The starting design was a nanobody (VHH) modelled against a DUF1292 domain-containing protein from Clostridium. All structures and binding effects described here were computed, and none was measured.

Target sequence: MTVNSVMAFRDEQGNRIEYKILDEIIVNKTGYLIMSPVNNAEAYEFYKLKFDKHMDEELLSVDDNKEIEMVKNASHLKF

Starting binder: QVQLQESGGGLVQPGGSLTLSCAASGYISGNQQFGWFRQAPGKENEGVAAISGFLGSTTYADSVKGRFTISRDNAKDTVYLRMNSLKPEDTAIYYCASKEVTLGGPGGFRYWGQGTQVTVSS

Co-folded model of the target and the binder:
């Protein structure tokens, strides 16, 4: 658990990008991260964790408004 | 660069137990996902278990579910694989692996240990 930590990720092009982790939650057995780019602290971005059958985990952007609202309602953050 | 070193392998009788350890170093944040993989002679590399660094979420291959447990001690930068009820078919070289989390898709495991042999035999 690393809420309020800054973490480095790689984008699809392999570039290093840093995010502050704002919340980590589980909804319906799916893990979610709410995080903000260090260079744009006003932006909230929503990601979900997905394991494939080969043990590989990825962070997928959450762009569906209903899914975002579900995550917001489960979060300890106030929006 | 992430460095991974496995230990704890050995010879054990069927039904026995072992715990493998993977010491990790060379990373600054908890953005590393870890997994255990194994390769038996003449077989393809097989994913055994994986653990996320964020929520402690875990996943297992069907062949080991209920018998193996992956865990992580962040204070020690160590990942474990507790193996119970071992069978001859669990005989393999076991590898610890990790990757940095990628946005927008899977990237495969990038960092690998040298492996530790587990042999389950009478």
């Amino acid at each position: 658990m690393t809420v309020n930590s800054v973490m480095a990720f790689r984008d699809e092009q392999g570039n290093r990008i840093e995010y502050k982790i704002l919340d980590e939650i589980i909804v319906n057995k799916t893990g979610y991260l709410i995080m903000s780019p260090v260079n744009n602290a006003e932006a909230y971005e929503f990601y979900k964790l997905k394991f494939d059958k080969h043990m590989d985990e990825e962070l997928l952007s959450v762009d569906d408004n209903k899914e975002i609202e579900m995550v917001k309602n489960a979060s300890h953050l106030k929006f | 660069q992430v460095q991974l070193q496995e230990s704890g392998g050995g010879l054990v009788q069927p039904g026995g137990s072992l715990t493998l350890s993977c010491a990790a170093s060379g990373y600054i944040s908890g953005n590393q996902q870890f997994g255990w993989f194994r390769q038996a002679p003449g077989k393809e590399n097989e994913g055994v278990a994986a653990i996320s660094g964020f929520l402690g979420s875990t996943t297992y291959a069907d062949s080991v579910k209920g018998r193996f447990t992956i865990s992580r001690d962040n204070a020690k930068d160590t990942v474990y694989l507790r193996m119970n009820s071992l069978k001859p078919e669990d005989t393999a070289i076991y590898y610890c692996a990790s990757k940095e989390v990628t946005l927008g898709g899977p990237g495969g495991f990038r960092y690998w240990g040298q492996g530790t042999q587990v042999t389950v035999s009478s």

Residues are numbered sequentially along each chain, without an antibody scheme. The binder sat mainly on the target's strands. CDR1 hydrogen-bonded to the backbone of target Ala8 and Glu57, while CDR2 covered a hydrophobic surface including Met7, Phe9, Leu33, Leu49 and Phe51. CDR3 paired with the backbone of target Arg10 and Leu59 and formed salt bridges with Arg10 and Asp56. Each variant was made from, and compared with, the best design so far, termed the incumbent.

In L55H+R110N, CDR2 Leu55 had packed against target Glu24, Gly31 and Leu49, and CDR3 Arg110 had lain near the like charge of target Arg10. The pair was predicted to leave binding essentially unchanged. His55 kept the packing, reached target Ile26 and hydrogen-bonded to Glu24. Asn110 made no stable contact, and binder Glu100 lost its salt bridge to Arg10, so gains and losses may have cancelled.

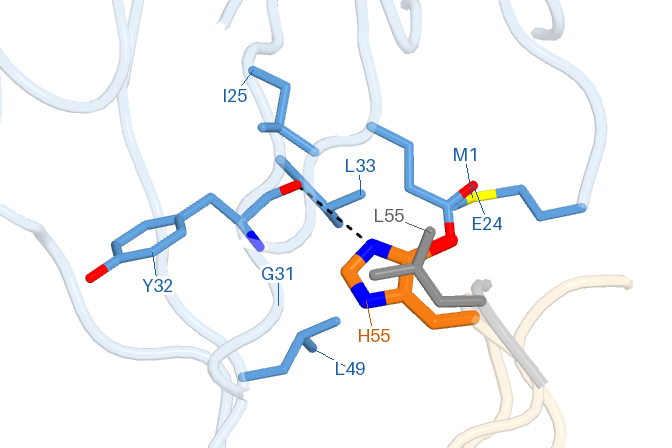
L55H near target Glu24, Gly31 and Leu49, with the old side chain gray, the new one orange and target residues blue. Dashes in these pictures mark polar contacts in a single prediction; a bond that most other predictions lack is treated as absent in the text.

F54L replaced a CDR2 ring resting on target Met7, Phe9, Leu33 and Leu49. In summary, the predicted change was neutral. Leucine retained all but Leu33, suggesting that a smaller hydrophobic side chain could serve this patch.

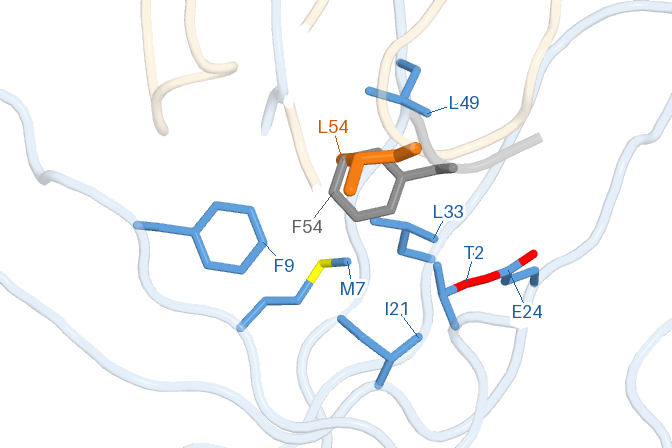
F54L with target Met7, Phe9, Leu33 and Leu49.

P106Q altered a CDR3 proline lying against target Asp56 and Glu58. By the model's reckoning, the variant bound about as well as the incumbent. Glutamine packed on target Glu12 instead, apparently exchanging one modest contact area for another.

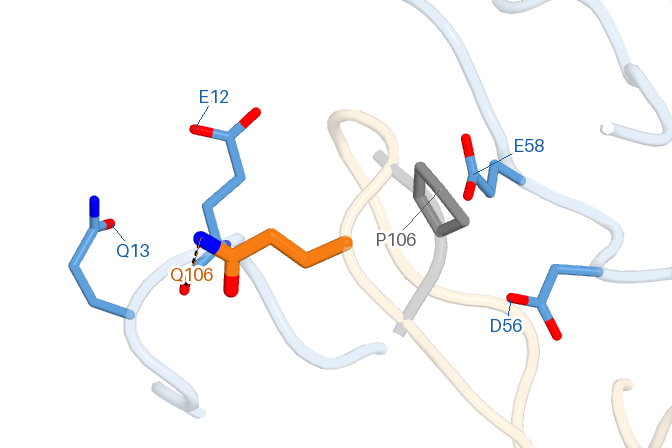
P106Q with target Glu12, Asp56 and Glu58.

S29F+G30S changed CDR1, where Ser29 had no persistent contact and Gly30 only grazed target Met7. Binding was expected to stay about the same. Phe29 packed on target Ala8 and Arg10, Ser30 still grazed Met7, and binder Ser52 gained contact with target Phe51. The added packing brought no evident benefit, and the starting design remained the incumbent.

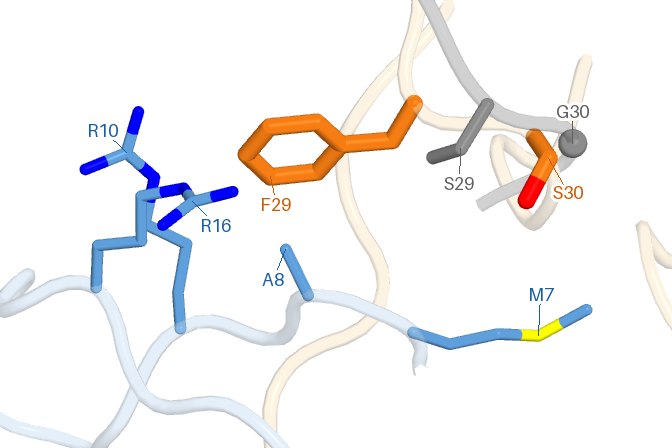
S29F+G30S near target Met7, Ala8 and Arg10, with the old binder superposed on the new pose.

G104R+G105F replaced two CDR3 glycines, the first paired with the backbone of target Leu59, the second scarcely reaching Glu58 and Leu59. The predicted result was a large improvement, and both mutations were carried forward. Arg104 kept the backbone pairing, formed salt bridges with target Asp11 and Glu12, and hydrogen-bonded to Tyr47. Phe105 packed on the same two acids, and its backbone bonded to target Glu58. Charge complementarity and added burial probably outweighed the loss of binder Glu100's salt bridge, although this variant could not apportion the credit.

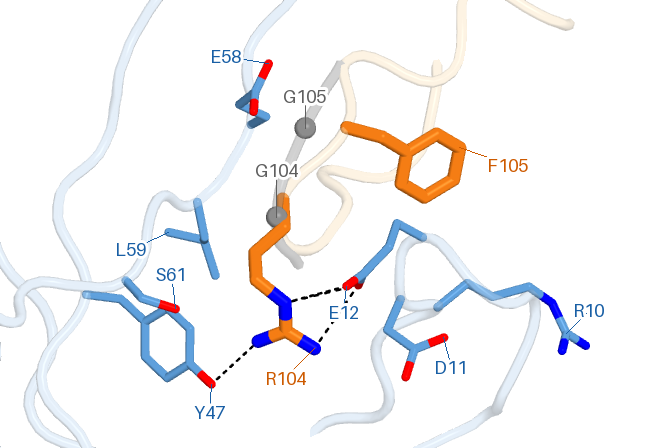
G104R+G105F with target Asp11, Glu12, Tyr47, Glu58 and Leu59.

A50S added a hydroxyl to a CDR2 alanine touching target Phe51 and Met55. The model rated this variant a weaker binder than the incumbent. Serine kept both contacts and hydrogen-bonded to the Met55 backbone, but binder Ser52 left target Phe51 and binder Leu103 lost a backbone bond to target Glu12. Small shifts elsewhere may have offset the new bond in this background.

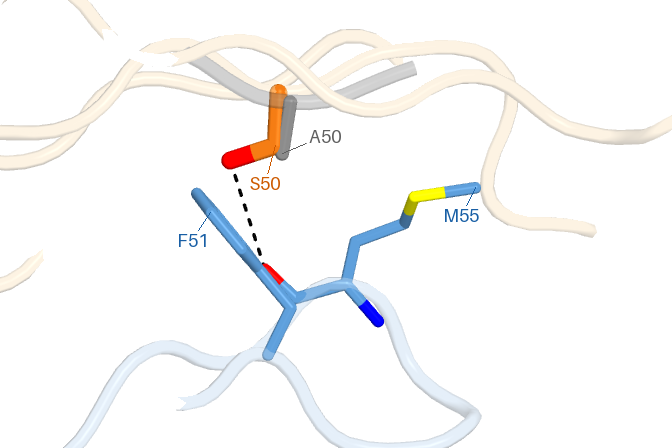
A50S with target Phe51 and Met55.

R104H exchanged the CDR3 arginine that engaged target Asp11, Glu12, Tyr47 and Leu59. The mutation was predicted to weaken binding. Histidine preserved the Leu59 backbone pairing and contacted target Leu60 and Ser61, but both salt bridges and the Tyr47 bond disappeared. This suggested that arginine's reach and charge contributed in their own right.

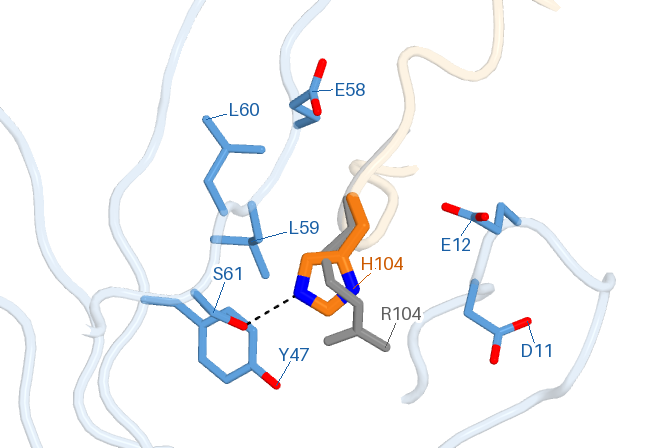
R104H with target Asp11, Glu12, Tyr47 and Ser61.

G108E placed an acid at a CDR3 glycine whose backbone hydrogen-bonded to target Asp56. The computed outcome was a large setback. Glu108 made only marginal contact with Asp56, the bond was lost, and binder Lys99 no longer packed on that aspartate. The loop may have needed glycine's compactness or flexibility, with charge repulsion a possible further cost.

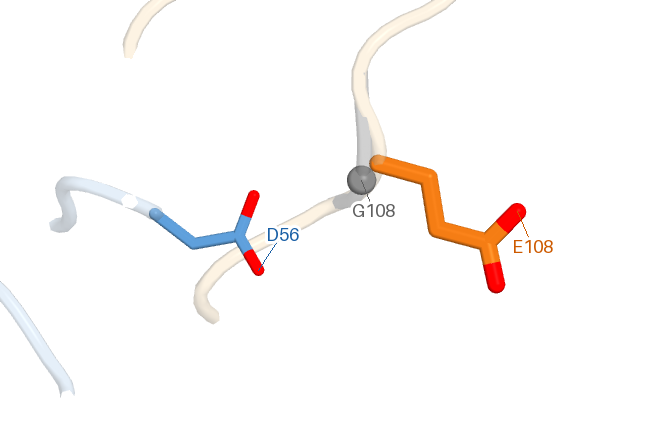
G108E beside target Asp56.

F54W enlarged the CDR2 ring contacting target Met1, Met7, Phe9, Leu33 and Leu49. In the model, the variant bound far more weakly than the incumbent. Tryptophan exchanged Met1 for Thr2 and Ile21, while binder Asn31, Ser52 and Leu55 lost packing on target Phe9, Phe51 and Ile26, respectively. A site that had tolerated leucine seemingly could not take the bulkier indole without disturbing its neighbours.

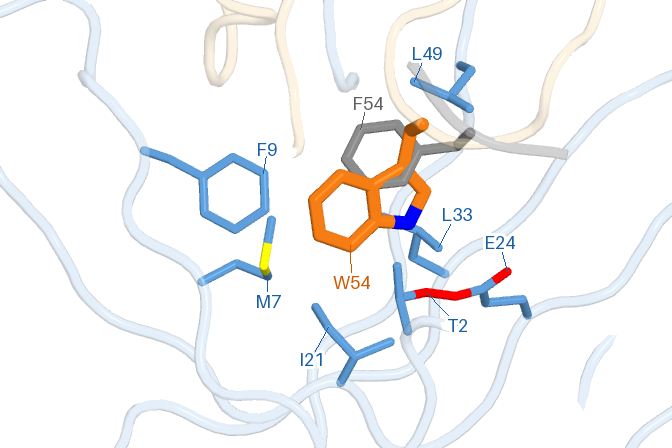
F54W with target Met7, Phe9, Ile21, Leu33 and Leu49.

G108N put a neutral amide at the glycine bonded to target Asp56. Binding was predicted to weaken greatly. That backbone bond again vanished, as did the one from binder Phe105 to target Glu58. Since both glutamate and asparagine were costly, limited space or backbone geometry was a likelier explanation than charge alone.

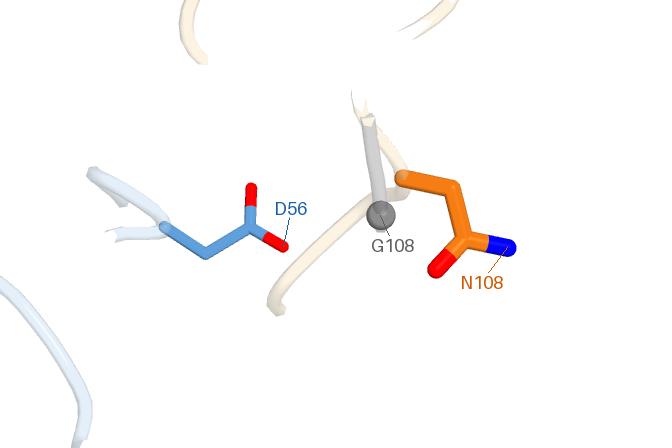
G108N beside target Asp56.

N31R lengthened a CDR1 residue that hydrogen-bonded to the backbone of target Ala8 and packed on Phe9. The prediction amounted to a setback. Arginine gave up both contacts, instead packing on target Met1 and Met7 and forming a salt bridge with Glu24. The short amide's backbone anchor was apparently worth more than the new ion pair.

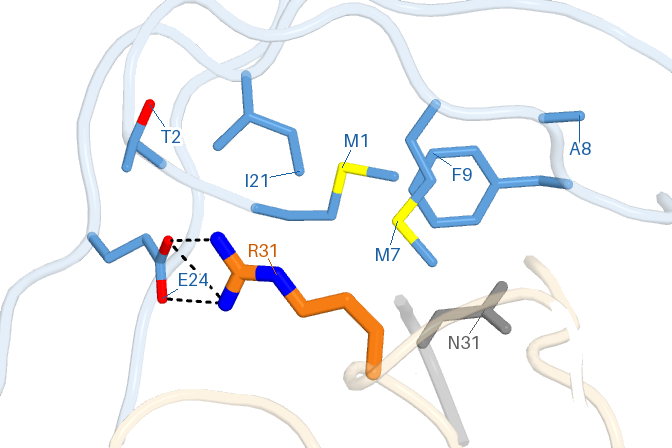
N31R with target Met7, Ala8, Phe9 and Glu24.

S57I changed a CDR2 serine that merely brushed target Phe51. By the model's reckoning, this variant bound more strongly and became the incumbent. Ile57 packed on target Ile26, and binder Gln33 gained contact with Phe51. The branched side chain plausibly extended coverage of the hydrophobic surface.

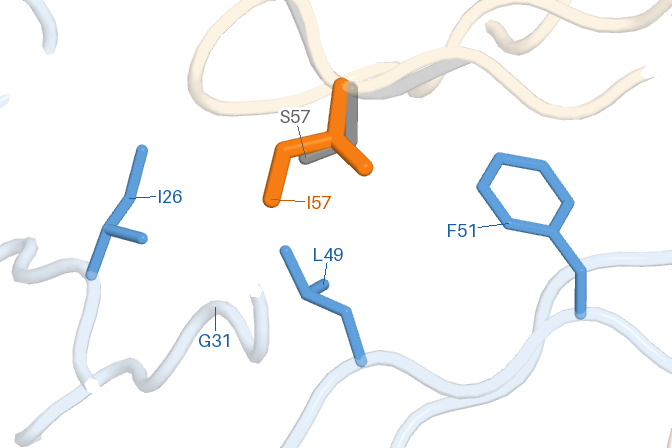
S57I with target Ile26, Leu49 and Phe51.

L103Y replaced the CDR3 leucine packed among target Phe9, Asp11, Tyr19, Tyr47 and Leu59, with backbone bonds to Arg10 and Glu12. Much weaker binding was predicted. Tyrosine reached target Ile17 and hydrogen-bonded to Tyr47, but lost Phe9, Tyr19, Leu59 and the Glu12 bond. Binder Arg104 also lost its salt bridge to Asp11, suggesting that the ring fitted the pocket poorly and displaced the loop.

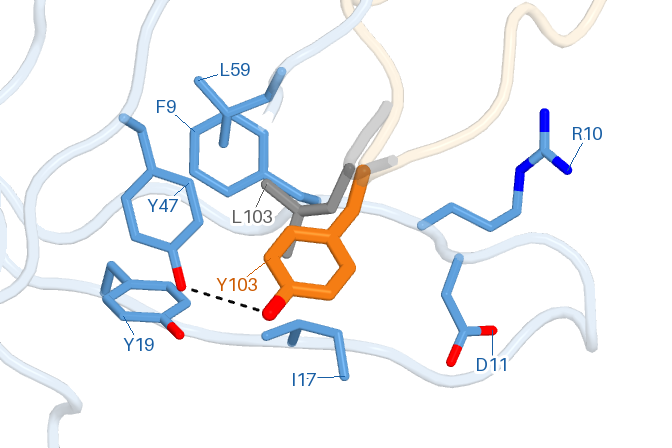
L103Y with target Phe9, Tyr19, Tyr47 and Leu59.

S52T added a methyl group to the CDR2 serine that touched target Phe51 and hydrogen-bonded to Glu57. The computed result was a setback. Threonine packed on target Leu49, Phe51 and Glu57 without forming the bond, perhaps because branching misoriented its hydroxyl.

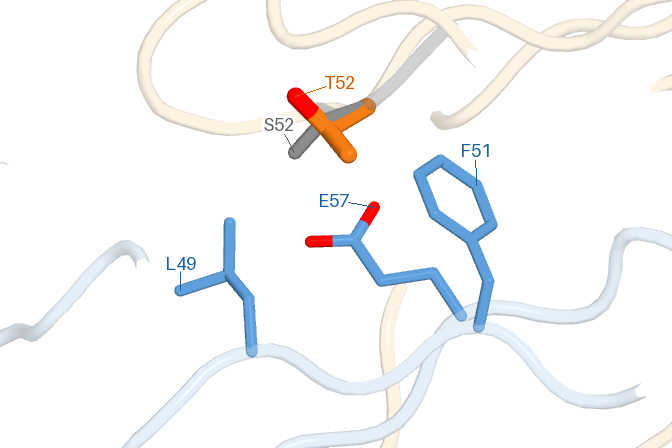
S52T with target Leu49, Phe51 and Glu57.

T59N+V101P changed CDR2 Thr59, which rested on target Phe51, and CDR3 Val101, which lay along target Glu57, Glu58 and Leu59. The model placed the variant below the incumbent in binding strength. Asn59 kept Phe51 and added target Met55. Pro101 moved to target Phe9 and the Arg10 backbone, and binder Asn31 lost its bond to target Ala8. Loop rearrangement may have been responsible, but neither mutation was tested alone.

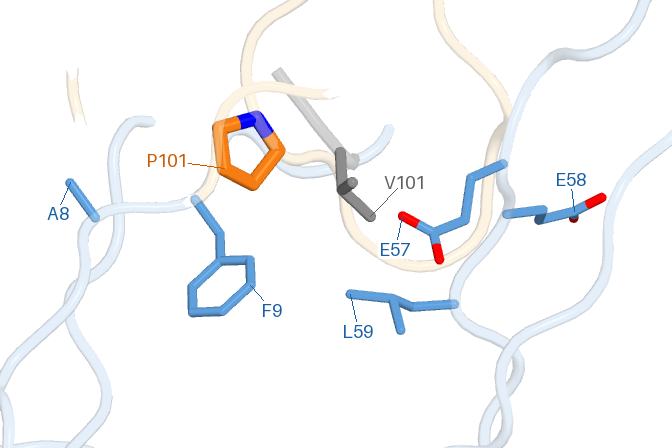
V101P with target Phe9, Glu57, Glu58 and Leu59.

K99R substituted the CDR3 lysine that packed on and formed a salt bridge with target Asp56 and bonded to the Glu57 backbone. Binding was expected to weaken sharply. Arginine retained both polar interactions, yet binder Asn31, Gln33 and Ile57 lost contacts with target Ala8, Phe51 and Ile26, respectively. The larger headgroup may have shifted the pose, although the local contacts did not explain so large an effect.

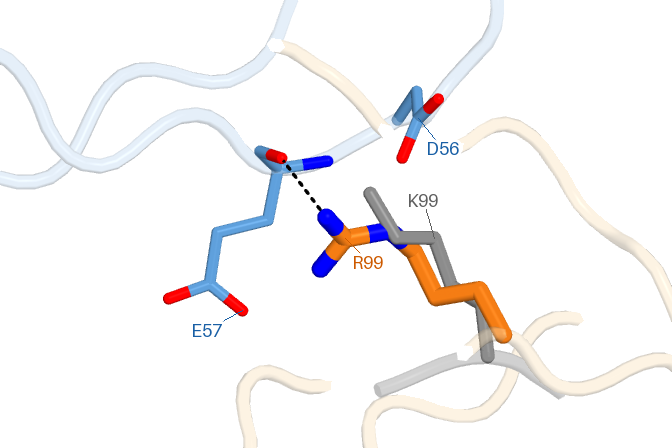
K99R with target Asp56 and Glu57.

A50S was tested again, now alongside binder Ile57, with the alanine still touching target Phe51 and Met55. The predicted result was an improvement, and the mutation was retained. Ser50 packed only on Met55, Ile57 moved from target Ile26 to Phe51, and binder Leu55 gained packing on target Ile25 and a backbone bond to Glu24. Given the earlier setback, the benefit seemed to depend on how CDR2 settled when Ile57 was present.

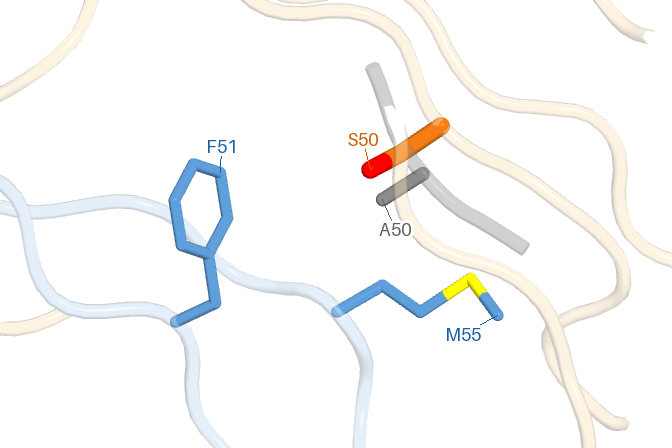
A50S with target Phe51 and Met55.

The best design overall carried A50S+S57I+G104R+G105F. It was predicted to bind far better than the starting design, and its interface was modelled with confidence.

Final binder: QVQLQESGGGLVQPGGSLTLSCAASGYISGNQQFGWFRQAPGKENEGVASISGFLGITTYADSVKGRFTISRDNAKDTVYLRMNSLKPEDTAIYYCASKEVTLRFPGGFRYWGQGTQVTVSS

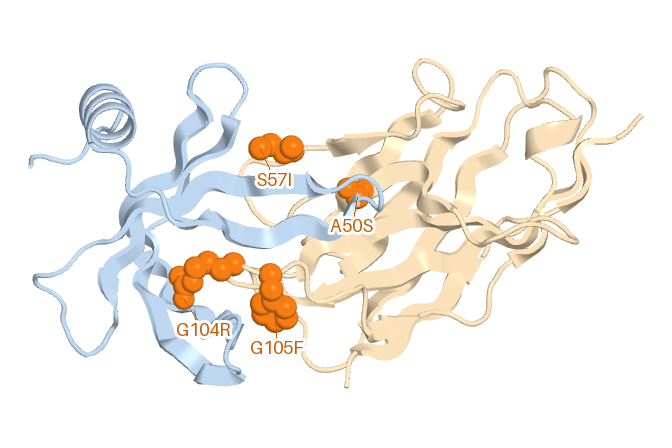
The final complex, with the target pale blue, the binder pale orange and side chains differing from the start as orange spheres.

The predictions favored a CDR3 that paired with the backbone of target Arg10, Glu12 and Leu59. Within it, Leu103 suited the pocket by target Phe9 and Tyr47, and Arg104, introduced together with Phe105, complemented the acidic Asp11 and Glu12. Binder Lys99 and Gly108 were preferred at target Asp56. In CDR2, the predictions favored a medium-sized hydrophobic residue at 54, over target Met7 and Phe9, and isoleucine at 57, near target Phe51; serine at 50 helped only with that isoleucine. Short polar side chains suited binder positions 31 and 52, bonding to target Ala8 and Glu57.

The changes to avoid, on these predictions, were larger aromatics at binder positions 54 and 103, added side chains at 108, histidine at 104, and arginine at 31 or 99. Extra contacts generally did not pay when they displaced existing hydrogen bonds or neighbouring packing.